Designing a minibinder against a bacterial MoaD/ThiS family protein

A phenylalanine on a strand of this bacterial MoaD/ThiS family protein was the only aromatic residue at the binding site. Around it lay isoleucines, a proline and loops presenting a lysine, a methionine, a valine and exposed backbone. The starting design was an 80-residue helical minibinder that met this surface with its first two helices.

Target sequence: MVTIVCKMSALGTVALELKKPEKLSRVQQLLAEKTGEPLGDVIVIRNGNVLGPEELISPADELVFFPAIAGG

Starting design: SEEERREEFEELLENFKELLEILIEARERGDKESVRKLMTELSAYIEKMEEEALPDEREIWRRYSKKLHEFVEEWEREQQ

The two are predicted to dock like this:
């Protein structure tokens, strides 16, 4: 289960099932589908590192999503 | 309402402070890519916050803007 903490969001912490590693961009799509809430631009943090959309997310990863406030 | 404004301000400030802490730690780890990405995001963030701030909020944002500016200057010196 990928754990996603959504900062400044009523969603809070969301868990996603991944059967295999997926690109971050795909994980974001799955999150939007599961929650029914399109998240705007986000800064994605894993272990203190900023991730880009092509980064592979493992099934056990823990992610923090911060809204990109300036992108607004 | 005035209460909603203050709660939003506090939430935005806490969000900024968490990202700033992540930036500082990324520099300590030598993660240059994360440092550059976060410096860009936080600079735009604080510019927007100062632009939209009420007078008492602006003084608080200015303190964090100074911290970020000093961080950026030190970082740029190290890259030379």

All structures and binding effects here were computed, not measured, and may be mistaken. Each variant was built from, and compared with, the best design so far, called the incumbent. Changed residues always belong to the binder.

The first variant combined Leu19 to Phe, Ser34 to Ala and Tyr45 to Arg. Leu19, on helix 1, had rested against target Phe66. On helix 2, Ser34 had hydrogen-bonded to the backbone of target Val50, and Tyr45 had covered target Ile69. The combination was computed to be highly unfavorable. It yielded no reliable pose, so no single change could be blamed.

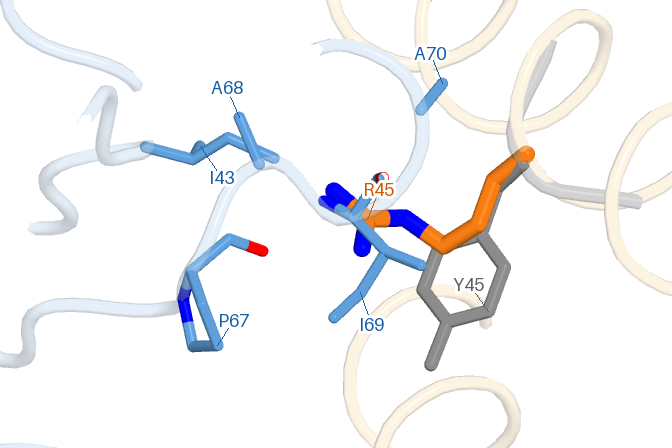
Tyr45 to Arg near target Pro67 and Ile69, laid onto the earlier pose, with the old side chain gray, the new one orange and target residues blue. These views use one predicted model apiece and draw its polar contacts as dashes; only those that persist from model to model count as bonds in the text.

Tyr45 to Arg was then tried alone, replacing the ring beside target Ile69. This variant was expected to be a weaker binder. The arginine still touched Ile69 and hydrogen-bonded to the backbone of target Pro67. Binder Glu41 gained a hydrogen bond to the Ile69 backbone, but binder Lys48 lost its own, and binder Leu12 lost contact with that residue. A flexible, charged chain probably covered this nonpolar spot less well than tyrosine.

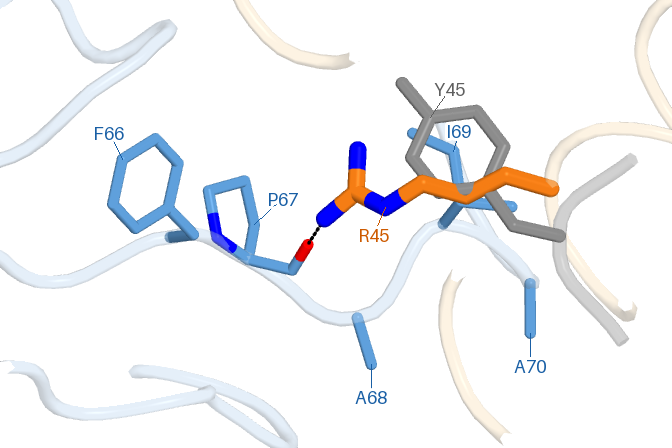
Tyr45 to Arg beside target Phe66, Pro67 and Ile69.

Glu41 to Ile altered a helix 2 residue that lay against target Ile43. The change was computed to be favorable, and the variant became the incumbent. Ile41 kept that contact, plausibly suiting a hydrocarbon neighbor better than a carboxylate that prefers water. Binder Ala44 now reached target Ile69 and Tyr45 hydrogen-bonded to the target's Pro67 backbone, while Glu11 and Leu12 on helix 1 drew away from target Met8.

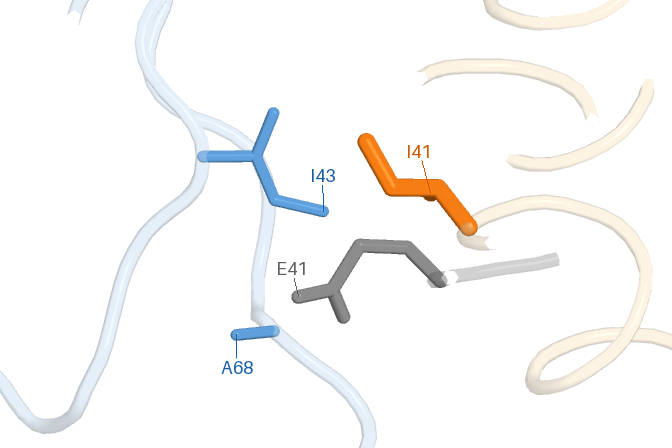
Glu41 to Ile beside target Ile43 and Ala68.

Glu18 to Gln, Leu19 to Glu and Arg29 to Pro came together on helix 1. Glu18 had formed a salt bridge with target Lys7 and, like Leu19, touched Phe66, while Arg29 had hydrogen-bonded to target Asn49 and the Gly48 backbone. A much weaker binder was expected. No dependable pose emerged. Losing the salt bridge, putting a charge against an aromatic ring and introducing a helix-breaking proline could each have contributed.

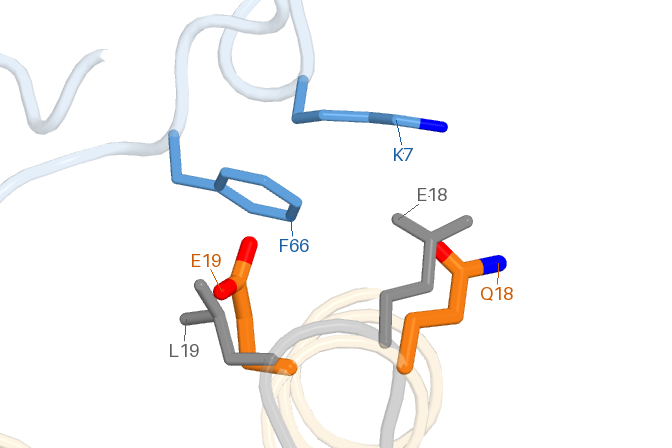
Leu19 to Glu and Glu18 to Gln near target Lys7 and Phe66, laid onto the earlier pose.

Asn15 to Asp changed a helix 1 residue that, in the incumbent, hydrogen-bonded to the backbone of target Lys7 and touched Phe66. The computed effect was strongly unfavorable. Aspartate stayed against both residues but made no such bond. The likely problem was a negative charge, costly to strip of water, placed beside the ring without a compensating partner.

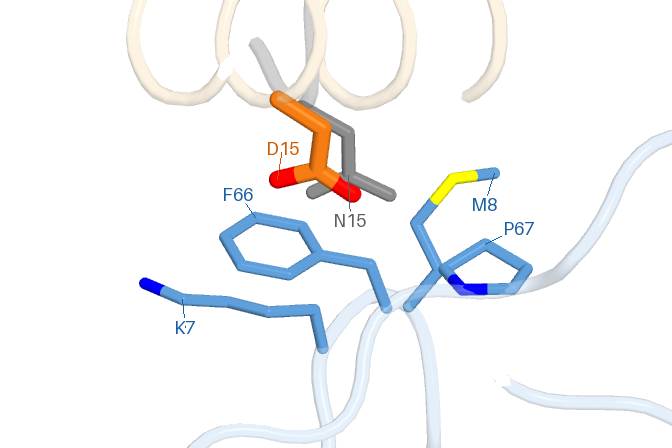
Asn15 to Asp among target Lys7, Met8, Phe66 and Pro67.

Tyr45 to Trp enlarged the ring that covered target Ile69 and hydrogen-bonded to the Pro67 backbone. The result was expected to be a far weaker binder. Tryptophan kept the Ile69 contact but not the hydrogen bond, and binder Ala44 lost touch with Ile69, although helix 1 regained target Met8. Tyrosine's size and hydroxyl apparently fitted this spot better than a bulkier ring.

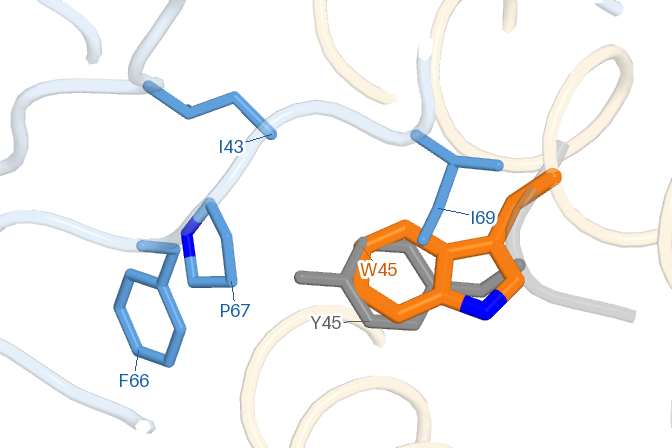
Tyr45 to Trp near target Ile43, Phe66, Pro67 and Ile69.

Another variant carried Glu11 to Ile, Leu12 to Met and Leu19 to Gly. Glu11 had no lasting target contact, Leu12 only grazed target Ile69, and Leu19 sat against Phe66. Together they were computed to be very unfavorable. The complex could not be placed with confidence. Glycine was the natural suspect, since it removes the side chain and destabilizes helices, but it was not tested alone.

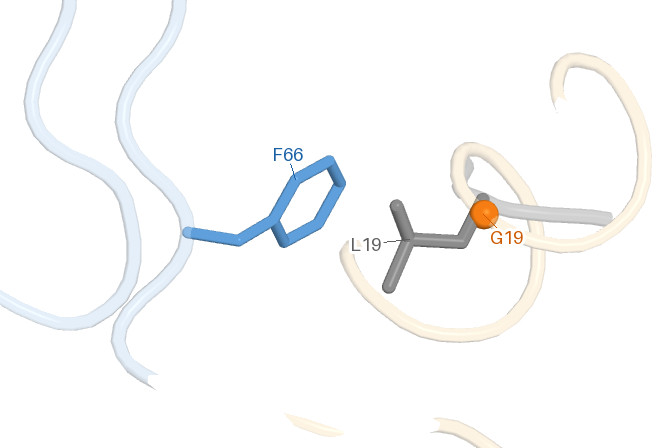
Leu19 to Gly opposite target Phe66.

Ser34 to Asn was accompanied by Glu57 to Gln and Tyr64 to Glu. Ser34 by now only brushed target Gly48, Asn49 and Val50, and the other two, on helix 3, made no regular contact. This variant was expected to be a stronger binder, and all three changes passed into the new incumbent. Asn34 lay against Asn49 and hydrogen-bonded to it and to the Val50 backbone, while helix 3 stayed clear of the target. An amide reaching farther than serine offered a plausible explanation, though its share was not isolated.

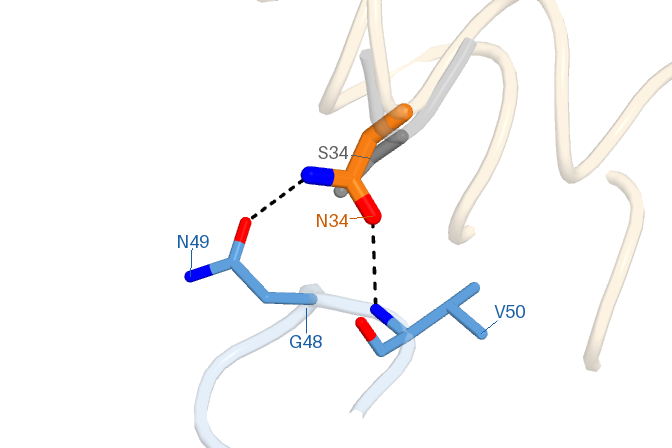
Ser34 to Asn beside target Gly48, Asn49 and Val50.

Leu19 to Met, Asp31 to Tyr and Tyr45 to Trp followed. Leu19 had touched target Phe66, Asp31 had skimmed target Asn49 from a binder loop, and Tyr45 had engaged Pro67 and Ile69. The set was computed to be markedly unfavorable. Met19 extended its reach to target Ile43 and Tyr31 settled against Asn49, but binder Arg29 lost its hydrogen bonds. Trp45 merely rested on Pro67, and its earlier showing suggested that it accounted for part of the loss.

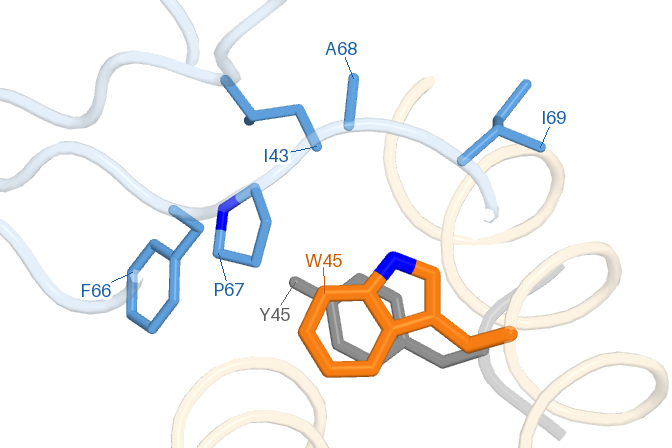
Tyr45 to Trp near target Phe66, Pro67, Ala68 and Ile69.

Glu11 to Tyr, Glu18 to Arg and Leu19 to Ile all fell on helix 1. Glu11 had been at the fringe of target Lys7 and Met8, Glu18 had paired with Lys7, and Leu19 had met Phe66. The variant was expected to be a considerably weaker binder. Tyr11 found no stable partner and Ile19 still touched Phe66, but Arg18 put a positive charge close to Lys7. Trading attraction for repulsion probably outweighed a new hydrogen bond from binder Asn34 to the target's Gly48 backbone.

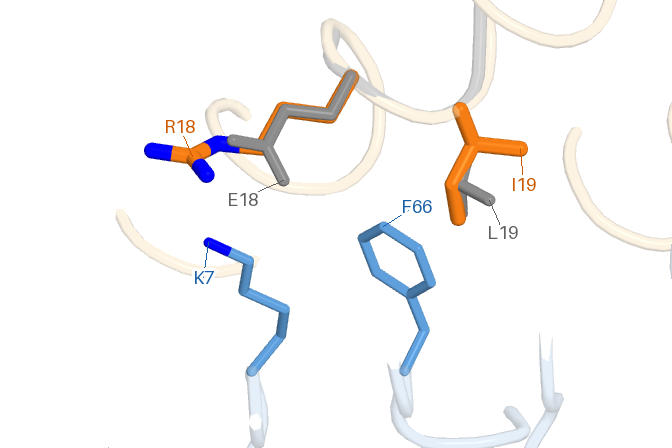
Glu18 to Arg and Leu19 to Ile beside target Lys7 and Phe66.

Lys48 to Glu reversed the charge of a helix 2 residue lying against target Ile69. The change was computed to be essentially neutral, and the incumbent stayed. Glutamate made the same contact, suggesting that the carbon stretch of the side chain mattered more than its tip.

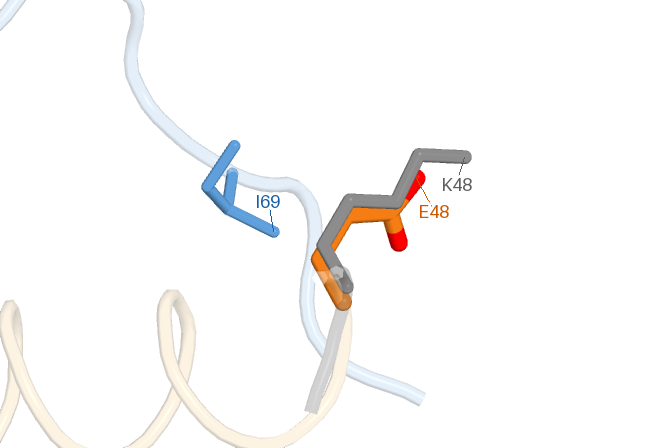
Lys48 to Glu beside target Ile69.

Glu18 to Gln, Arg29 to Lys and Asn34 to Asp changed the partner of target Lys7 and the residues hydrogen-bonding to the target's Gly48–Val50 loop. Although each was conservative, their computed effect was severely unfavorable. Lys29 preserved the arginine's bonds, but Gln18 reduced the salt bridge to a hydrogen bond, and Asp34 touched Val50 without bonding to the loop. Binder Asn15 also lost its bond to the Lys7 backbone. Positions 18 and 34 seemed the likelier causes.

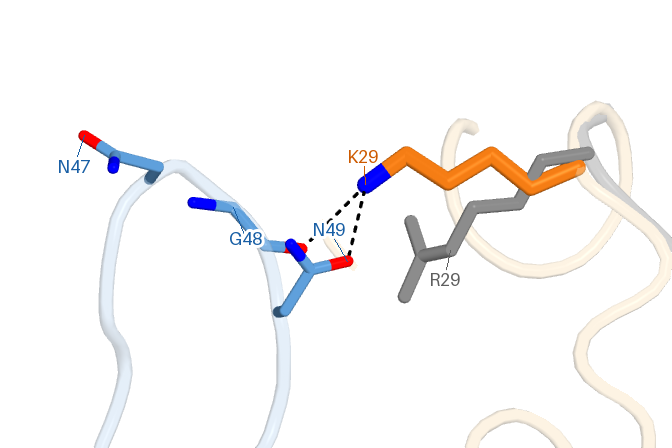
Arg29 to Lys near target Asn47, Gly48 and Asn49, with the old binder laid onto the new pose.

Leu19 to Thr was a lone change to the side chain resting on target Phe66. It was expected to give a much weaker binder. The shorter, more polar threonine hardly reached the ring, which suggested that nonpolar cover from this position was central to the interface.

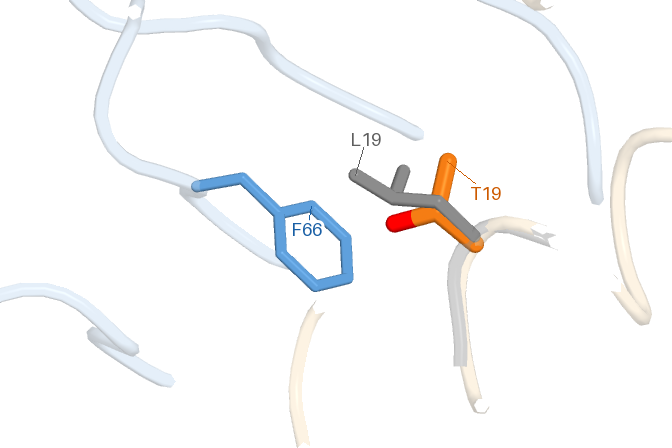
Leu19 to Thr opposite target Phe66.

Leu19 to Phe was next combined with Ile22 to Leu and Asp31 to Ile. Leu19 had touched target Phe66, Ile22 had spanned Ile45, Gly48 and Phe66 from helix 1, and Asp31 had just reached Asn49. These changes were computed to be heavily unfavorable. Phe19 spread over target Ile43, Ile45 and Phe66, but Leu22 kept only Ile45, and Ile31 remained marginal. Binder Arg29 exchanged its usual hydrogen bonds for one to the target's Asn47 backbone, and Asn15 lost its bond. The added bulk may have pushed helix 1 out of its seat.

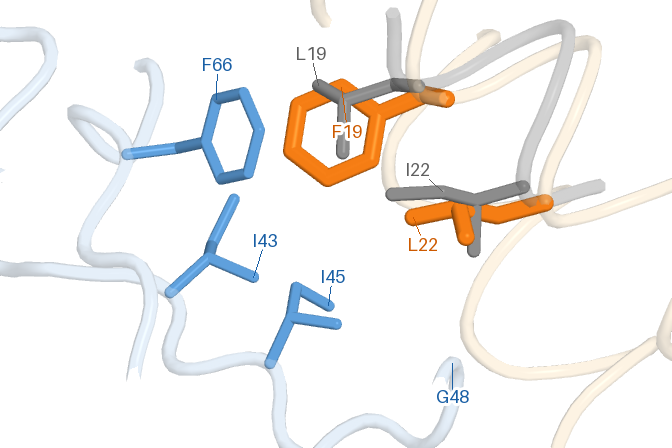
Leu19 to Phe and Ile22 to Leu against target Ile43, Ile45, Gly48 and Phe66.

Glu10 to Arg, Glu11 to Gln and Asn15 to Leu reworked the early part of helix 1. Glu10 had been free of the target, Glu11 had grazed Lys7 and Met8, and Asn15 had bonded to the Lys7 backbone beside Phe66. The variant was expected to be about as strong a binder as the incumbent and was not kept. Arg10 stayed clear, Gln11 met Met8, and Leu15 nestled among target Lys7, Met8, Phe66 and Pro67. Nonpolar contact may have repaid the lost hydrogen bond, as aspartate could not.

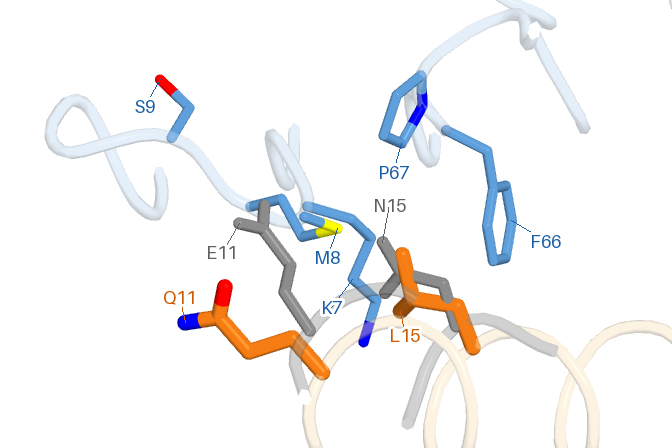
Asn15 to Leu and Glu11 to Gln near target Lys7, Met8, Phe66 and Pro67.

Leu19 to Phe, Ile22 to Arg and Ala44 to Tyr put larger side chains at positions that had touched target Phe66, the patch around Ile45, and Ile69, respectively. The computed outcome was deeply unfavorable. No trustworthy pose was found, so crowding and a charge on the nonpolar patch remained only possible explanations.

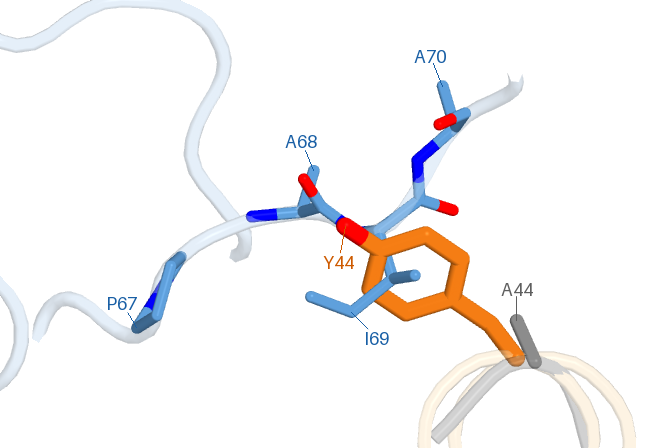
Ala44 to Tyr near target Pro67, Ala68 and Ile69, laid onto the earlier pose.

The best design overall carried Glu41 to Ile, Ser34 to Asn, Glu57 to Gln and Tyr64 to Glu. It was expected to be a far stronger binder than the starting design, and its interface was modelled with confidence.

Final design: SEEERREEFEELLENFKELLEILIEARERGDKENVRKLMTILSAYIEKMEEEALPDQREIWRRESKKLHEFVEEWEREQQ

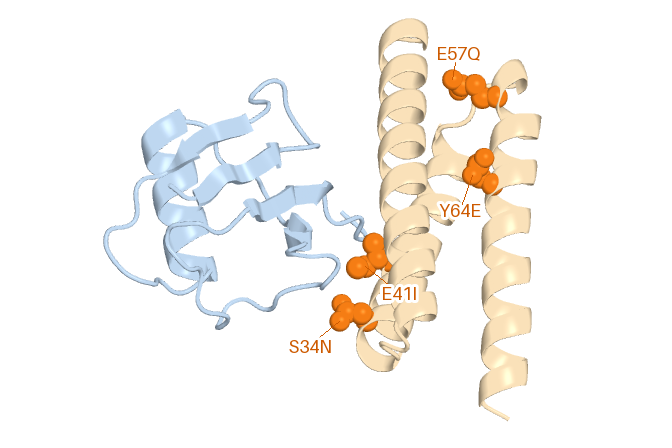
The whole final complex, with the target pale blue, the binder pale orange and side chains that differ from the start as orange spheres.

The predictions favored closely fitted nonpolar side chains over the target's strands: binder Leu19 on Phe66, Ile22 across Ile45 and Phe66, and Ile41 on Ile43. Every variant replacing Leu19 fared much worse, though only threonine was tested alone. At binder position 45, tyrosine was preferred to arginine and tryptophan against target Pro67 and Ile69.

Around that core, the predictions favored an acid at binder position 18 facing target Lys7, and hydrogen-bonding side chains such as Arg29 and Asn34 along the Gly48–Val50 loop, with Lys37 and Leu38 against Val50. The evidence for positions 18, 29 and 34 came only from combined changes. Position 48 tolerated either charge, and position 15 appeared to accept asparagine or leucine. The predictions argued against aspartate at position 15, a small polar residue at 19, a positive charge facing Lys7, and extra bulk that gained contacts while displacing the surrounding hydrogen bonds.